User: How does an antibody grip a helical surface that mixes lysines, with their charged tips and greasy stems, with exposed aromatic rings? My target is a bacterial Sel1 repeat family protein.

Target: MKSATHATSLFTAIPLSLLLLAGCSSTTQQEEQLNNPDWVMEKVEEAYKKKEYERAFHLLFPVAVAGDARAQYTLGYLYHHGFGVEKDDQQAMQWIQRAAAQGHAKAIKALKNR

Starting Fv: VH: QVQLQQPGAELVQPGTSVRLSCKASGYAFTPYKIHWVKQRPGQGLEWIGEIFPHDGETNYNEKFKTKATLTVDKSSSTAYMQLSSLTSEDSAVYYCTRLNVFYDSFDYWGQGTLVTVSA VL: DIQMTQSPASLSASVGETVTITCRASGNIYNLLAWYQQKQGKSPQLLVYNAKSLADGVPSRFSGSESGTQYSLKINSLQPEDFGSYYCQHLFDNPYTFGSGTKLELK

Predicted structure:
């Protein structure tokens, strides 16, 4: 199911306003992140390779809040393993559920294996 | 340069055990799962199992669950596979390979270790 | 367990020809499919991930496609270095099963 209509209320519960306030110092970079999720995922992979997990998390979070399914799955992965954030399986599951609702294959697998 | 370094060959006796090594270099070891793959001469590839060096969590192909034991040593960036109760059916090349988390594929492979179980 | 039915088992072709290798999954794998090339005496190398995406450094004459649970690897204008064995693999669920392989030989 590609439609997000049945899950729209879940996605709107994310505190996007707090994220935008945190990004006040660099509007150009925040616009680039939100407008170019492929670029963000490349930078996340670069950060992950270098064990820069907090940077990976901060790159992902605004794109995941904006609804990118790859970012939502990856954020859930970071929460599940405690990369860049304190391990939190409840947060991990919430993000994985959002990604799976959009048809993300690994997120669907993760829900099937619970 | 990412490398997974495996010894070239092991000659072993039936009924014994062998521990195969896979030393990783050129990347951060702990955030990438290591998978193991068997290839018998003239046959295809069989997935054995995986280990996550970060926490040591393993998942095995049921076919290999009592044959193979996967471990890691984080301090030396080395993954290990122990094969137990060796028989001639275990004579094969064994590869270690790295899972790319972002692309769900085995992007780097060791050169393989040829295990020969001889009477 | 999801099985990967790969065909053909062997294929003879000439340099410059176009060939297609197929894999059929016995269940839904959500396009989590990789293609590997294995040259004689060497380890496998990744060609395609997520059914259609080329790995870094793979020539554009390689392409992956999908239709339902059927997946294809197409090699346009074969070069001498393309001869060898090819394997598909799904990465959706344990066990991460490989296809039986296709040996691509010079005619």
């Amino acid at each position: 199911m590609k439609s997000a209509t049945h899950a729209t209320s879940l996605f709107t519960a994310i505190p996007l306003s707090l994220l935008l306030l945190a990004g006040c110092s660099s509007t150009t970079q925040q616009e680039e992140q939100l407008n170019n999720p492929d670029w963000v995922m490349e930078k996340v992979e670069e950060a992950y390779k270098k064990k820069e997990y907090e940077r990976a998390f901060h790159l992902l979070f605004p794109v995941a809040v904006a609804g990118d399914a790859r970012a939502q799955y990856t954020l859930g992965y970071l929460y599940h393993h405690g990369f860049g954030v304190e391990k939190d399986d409840q947060q991990a599951m919430q993000w994985i559920q959002r990604a799976a609702a959009q048809g993300h294959a690994k997120a669907i697998k993760a829900l099937k294996n619970r | 340069q990412v490398q997974l370094q495996q010894p070239g060959a092991e000659l072993v006796q039936p009924g014994t055990s062998v521990r195969l090594s896979c030393k990783a270099s050129g990347y951060a070891f702990t955030p990438y799962k290591i998978h193991w793959v068997k290839q018998r001469p003239g046959q295809g590839l069989e997935w054995i199992g995986e280990i996550f060096p970060h926490d040591g969590e393993t998942n095995y192909n049921e076919k290999f669950k009592t044959k193979a034991t996967l471990t890691v040593d984080k301090s030396s960036s080395t993954a290990y596979m122990q094969l137990s109760s060796l028989t001639s059916e275990d004579s094969a090349v064994y590869y270690c390979t790295r899972l790319n988390v972002f692309y769900d594929s085995f992007d780097y492979w060791g050169q393989g270790t040829l295990v020969t179980v001889s009477a | 367990d999801i099985q990967m039915t790969q065909s053909p088992a062997s294929l003879s072709a000439s340099v410059g020809e176009t060939v297609t290798i197929t894999c059929r999954a016995s269940g839904n794998i959500y396009n989590l499919l990789a293609w590997y090339q294995q040259k004689q005496g060497k380890s496998p190398q990744l060609l395609v991930y997520n059914a259609k995406s080329l790995a870094d450094g793979v020539p554009s004459r390689f392409s992956g496609s999908e239709s339902g649970t059927q997946y294809s690897l197409k090699i346009n204008s074969l070069q001498p270095e393309d001869f060898g064995s090819y394997y598909c693999q799904h990465l959706f669920d344990n066990p991460y099963t490989f296809g039986s392989g296709t040996k691509l030989e010079l005619k």

Model: It has to cover nonpolar surface while leaving charges solvated or paired. The structures and outcomes here are all predictions, with no measurements behind them. Numbering runs sequentially along each chain; antibody residues carry VH or VL, and the rest are the target's.

User: Do three VH mutations together, F to K at position 52, F to M at 102 and Y to W at 103, strengthen, weaken or preserve binding?

Model: They weaken it greatly, by this estimate. Originally, VH F52 rests against H81 and F83, VH F102 covers V44, E45 and Y48, and VH Y103 hydrogen-bonds to E45. The mutant cannot be placed reliably, and no single mutation can be blamed. The starting Fv remains the parent sequence.

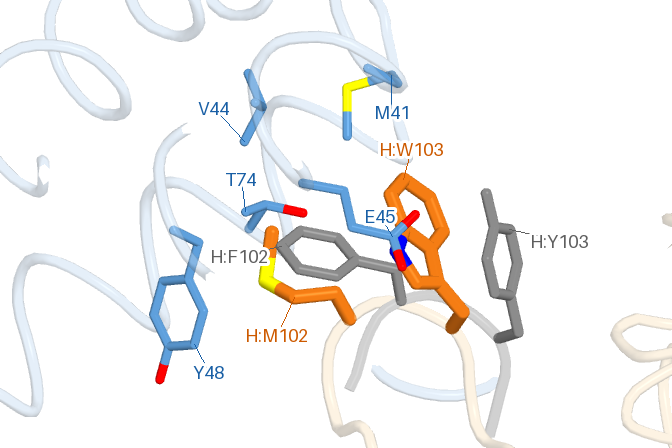
VH F to M at 102 and Y to W at 103 near M41, V44, E45, Y48 and T74, with old side chains gray, new ones orange and target residues blue. Here and below, any dashes link polar atoms that lie close in one sampled model; the text goes by what most predictions agree on, which may be fewer bonds.

User: Which direction does binding move with P to I at VH position 31?

Model: Upward, in the prediction, making this the parent sequence. Isoleucine keeps the backbone hydrogen bond to Y48 and trades Y53 for K49 and K51, plausibly fitting their hydrocarbon stems. VH T30 also gains a hydrogen bond to K51.

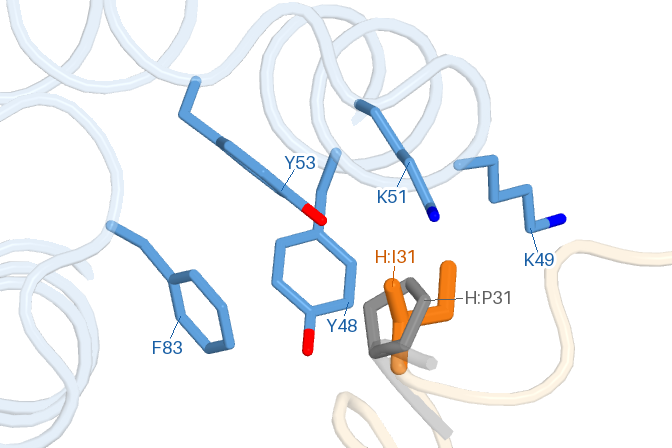
VH P to I at 31, with Y48, K49, K51 and Y53.

User: Would it bind better or worse after Y to Q at VH position 32?

Model: Much worse, as modelled, so tyrosine stays. VH Y32 only grazes K49 in the parent sequence, and the mutant has no dependable placement, so the contacts leave this drop unexplained.

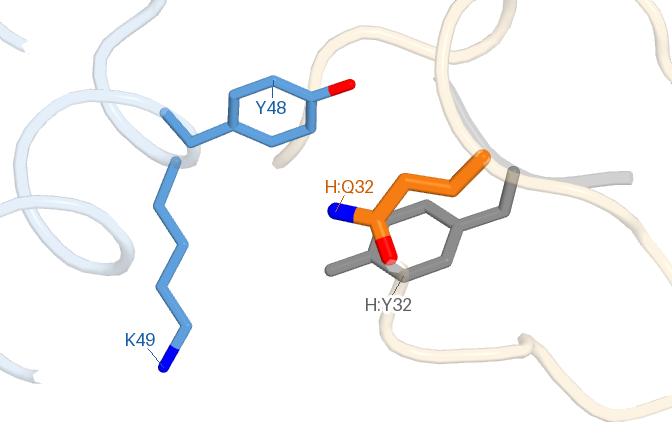
VH Y to Q at 32, with Y48 and K49.

User: Would I regret ordering Y to F at VL position 96?

Model: Not really; predicted binding is about unchanged. Either ring lies against K109, suggesting the hydroxyl adds little here. The parent sequence keeps tyrosine.

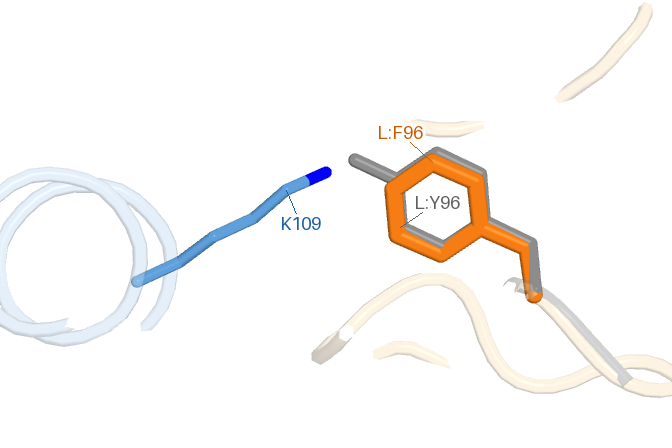
VL Y to F at 96, with K109.

User: Rank Y to N at VL position 30 against the parent sequence.

Model: The parent sequence is predicted to bind far more strongly, and stays. VL Y30 covers A105 and I108, a nonpolar patch that small, polar asparagine probably suits poorly, though the mutant yields no trustworthy arrangement to inspect.

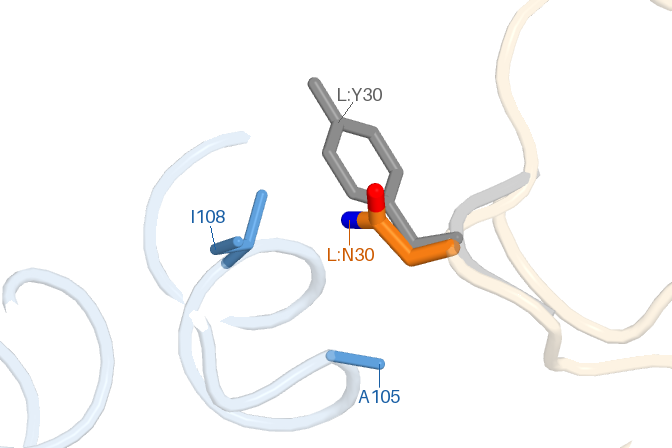
VL Y to N at 30, overlaid on the parent's pose, with A105 and I108.

User: What is your best estimate for Y to F at that same position?

Model: It weakens binding, by this estimate, and is dropped. Phenylalanine still meets A105 and I108, while VH I31 loses touch with K51. Tyrosine's hydroxyl may matter along with its ring, but the local contacts don't show why.

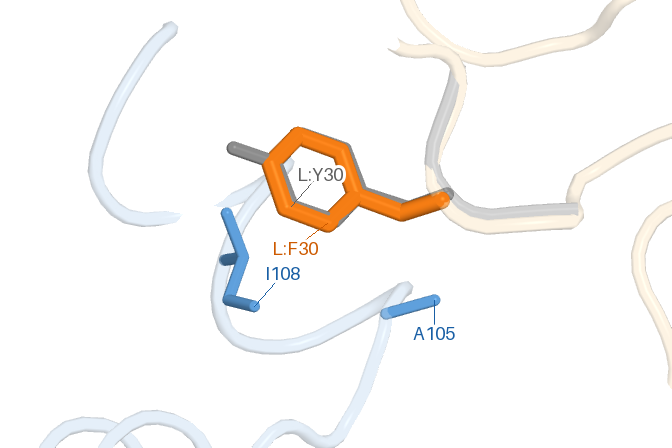
VL Y to F at 30, with A105 and I108.

User: Which way does binding move with I to T at VH position 31?

Model: Downward, as computed, so isoleucine stays. Threonine retains the backbone bond to Y48 but, like the original proline, touches Y53 instead of K49 and K51. The bond from VH T30 to K51 disappears too. Engaging those lysines may explain isoleucine's advantage in this background.

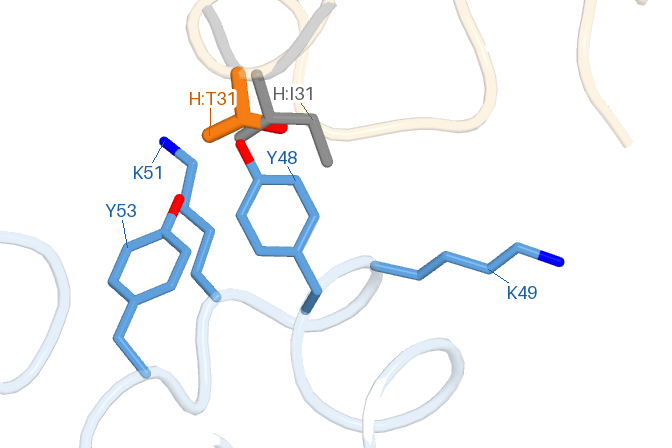
VH I to T at 31, with Y48, K49, K51 and Y53.

User: Better or worse after L to F at VL position 32?

Model: Worse, the prediction says, so leucine stays. Leucine nestles against A105 and K109, whereas phenylalanine meets K106. Some contacts form elsewhere, but VL Y30 and VL F92 both lose I108, suggesting that the bulkier ring displaces its neighbours.

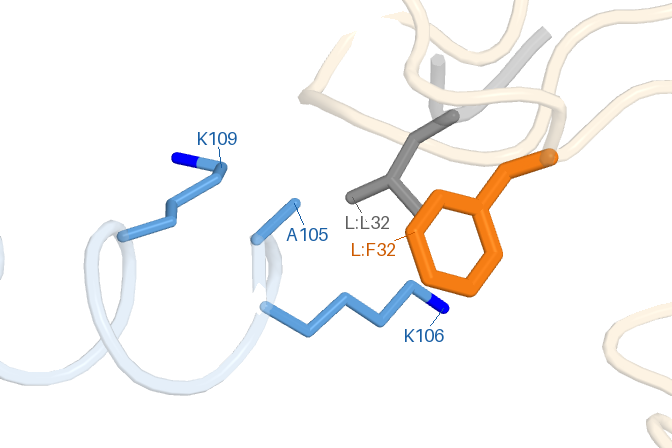
VL L to F at 32, with A105, K106 and K109.

User: Is D to S at VH position 104 something I'd regret ordering?

Model: Probably; computed binding gets worse, and the parent sequence stands. Aspartate lies against K106 and forms a salt bridge with K109. The mutant docks differently, its serine merely brushing P62 and V65, so the negative charge probably helps position the antibody.

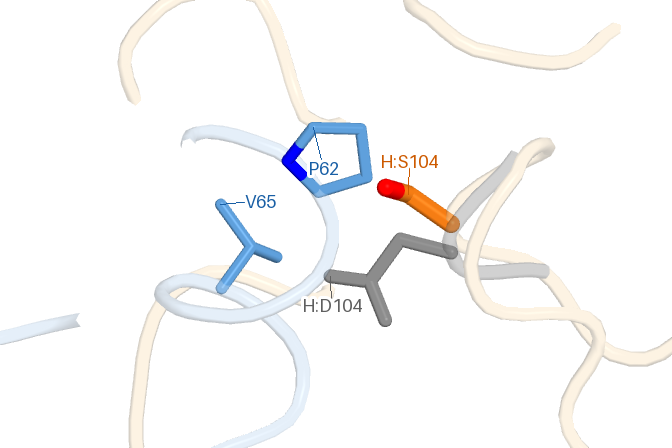
VH D to S at 104, with the parent overlaid on the new pose near P62 and V65.

User: Which binds more strongly, N to D at VH position 100 or the parent sequence?

Model: The mutant is predicted stronger and becomes the parent sequence. Asparagine hardly reaches E45; aspartate forms a salt bridge with K49, although it sits near E45's like charge. VH F102 gains T74, while VH I31 loses its Y48 backbone bond and K51 contact. The new charge pair seems to outweigh these costs.

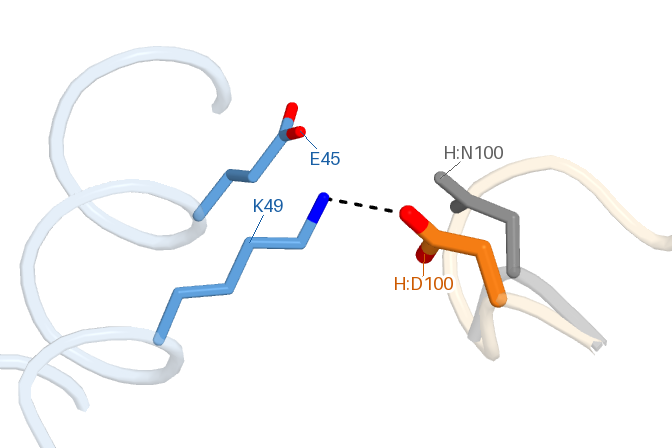
VH N to D at 100, with E45 and K49.

User: What is your estimate for I to P at VH position 31, Y to Q at VH 32 and L to M at VL 91 together?

Model: They strengthen binding greatly, by this estimate, and all enter the parent sequence. VH P31 regains the Y48 backbone bond and touches K51 in place of K49. VH Q32 still only skims K49, and VL M91 keeps leucine's backbone bond to K109.

Elsewhere, VH F102 reaches K49, VH D104 adds a salt bridge to K106, and VH D100 escapes E45, though VH T30 loses K51 and VH V101 loses Y77. No mutation can take sole credit. Proline and glutamine each fared worse earlier, so their effects apparently depend on their surroundings.

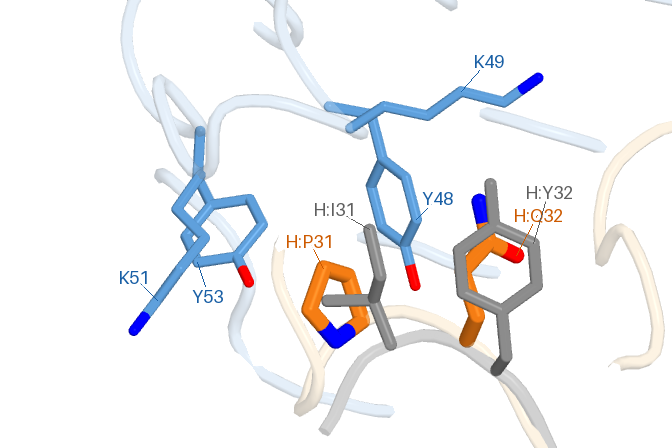
VH I to P at 31 and Y to Q at 32, with Y48, K49, K51 and Y53.

User: Where does binding go with F to T at VL position 92?

Model: Downward, as modelled, so phenylalanine stays. It spans I108, K109 and K112, with a backbone bond to N113, whereas threonine scarcely meets K109. The bridge from VH D104 to K109 also goes, suggesting that the ring supports neighbouring interactions.

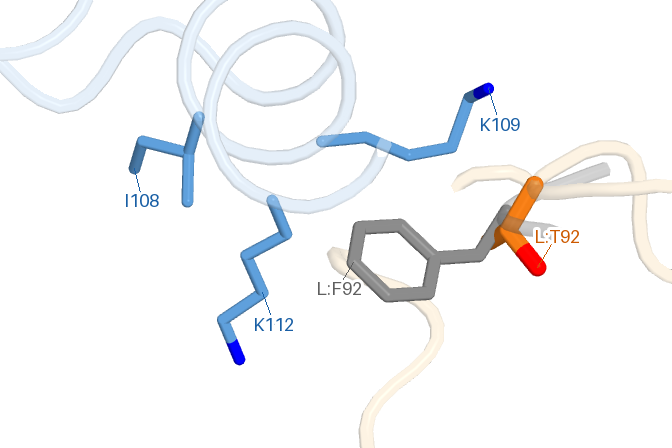
VL F to T at 92, with I108, K109 and K112.

User: Would it bind better or worse after L to N at VL position 32?

Model: Worse, by prediction, and the mutation is left behind. Asparagine gives up A105 and K109 for a glancing contact with K106, and VH D104 again loses its K109 bridge. A nonpolar side chain of leucine's size may help hold that lysine in place.

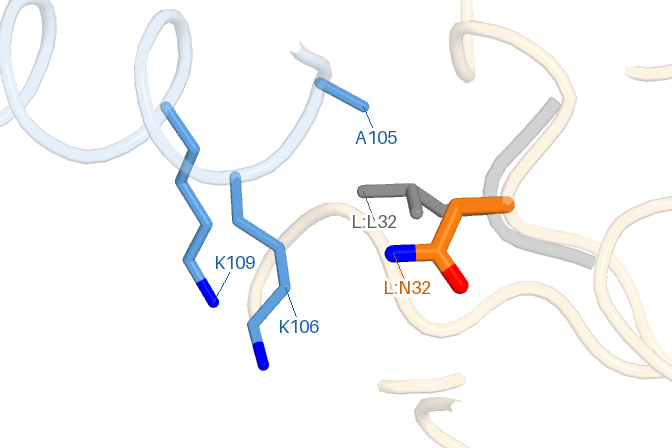
VL L to N at 32, with A105, K106 and K109.

User: Would I regret Y to E at VH position 103?

Model: Not really; expected binding is similar, though the parent sequence stays. Tyrosine touches and hydrogen-bonds to E45, while glutamate only brushes K106, and VH D104 loses its K106 bridge. The contacts don't explain why these losses cost so little.

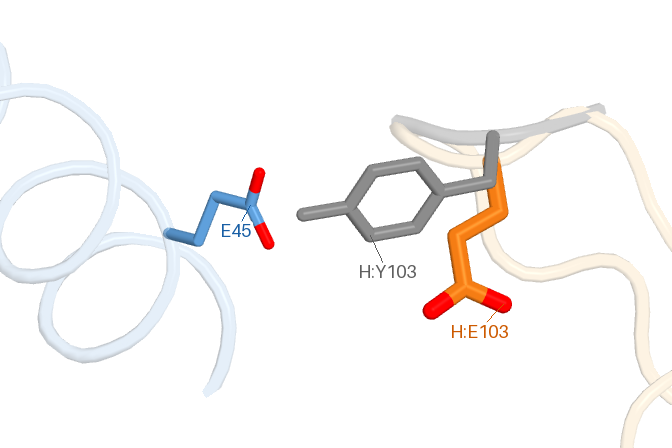
VH Y to E at 103, with E45.

User: Rank L to I at VL position 32 against the parent sequence.

Model: They look equivalent in the prediction, and leucine is retained. Isoleucine also covers A105 and K109. Given the phenylalanine and asparagine results, this spot seems to prefer a medium-sized aliphatic side chain.

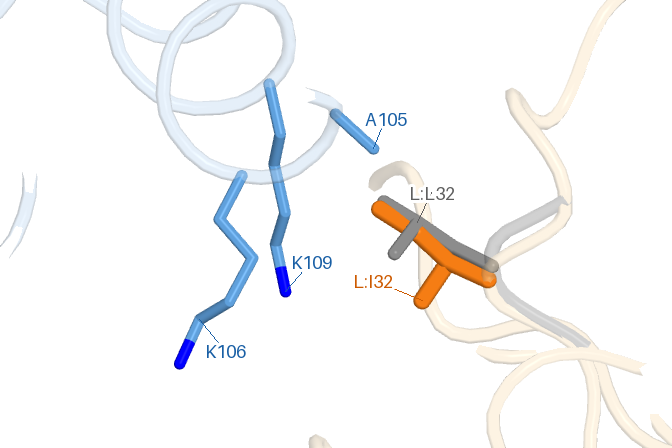
VL L to I at 32, with A105, K106 and K109.

User: Which design is best overall?

Model: The one carrying Y to Q at VH 32, N to D at VH 100 and L to M at VL 91, with VH P31 restored. It is predicted to bind far better than the start, with a confidently modelled interface.

Final Fv: VH: QVQLQQPGAELVQPGTSVRLSCKASGYAFTPQKIHWVKQRPGQGLEWIGEIFPHDGETNYNEKFKTKATLTVDKSSSTAYMQLSSLTSEDSAVYYCTRLDVFYDSFDYWGQGTLVTVSA VL: DIQMTQSPASLSASVGETVTITCRASGNIYNLLAWYQQKQGKSPQLLVYNAKSLADGVPSRFSGSESGTQYSLKINSLQPEDFGSYYCQHMFDNPYTFGSGTKLELK

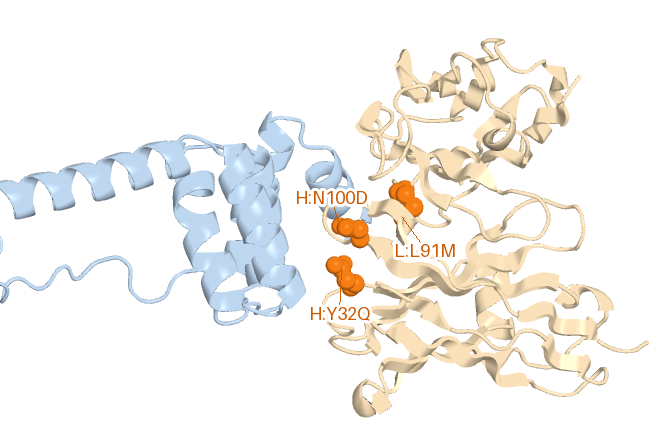
The final complex, target pale blue and antibody pale orange, with side chains that differ from the start as orange spheres.

User: So what does this target want from a binder?

Model: The predictions favor carboxylates facing its lysines: VH D100 for K49, and VH D104 for K106 and K109. Around A105, I108 and K109, they favor tyrosine at VL 30, leucine or isoleucine at VL 32, and phenylalanine at VL 92. VH P31, VH Q32 and VL M91 are favored as a set. VH F52 covers H81 and F83, and VH F102 covers E45, Y48 and K49, though neither is tested alone.

VL 96 tolerates phenylalanine, and VH 103 glutamate. The predictions argue against removing the charge at VH 104, putting small polar residues at VL 30, 32 or 92, crowding VL 32 with a ring, or assuming that glutamine at VH 32 helps by itself.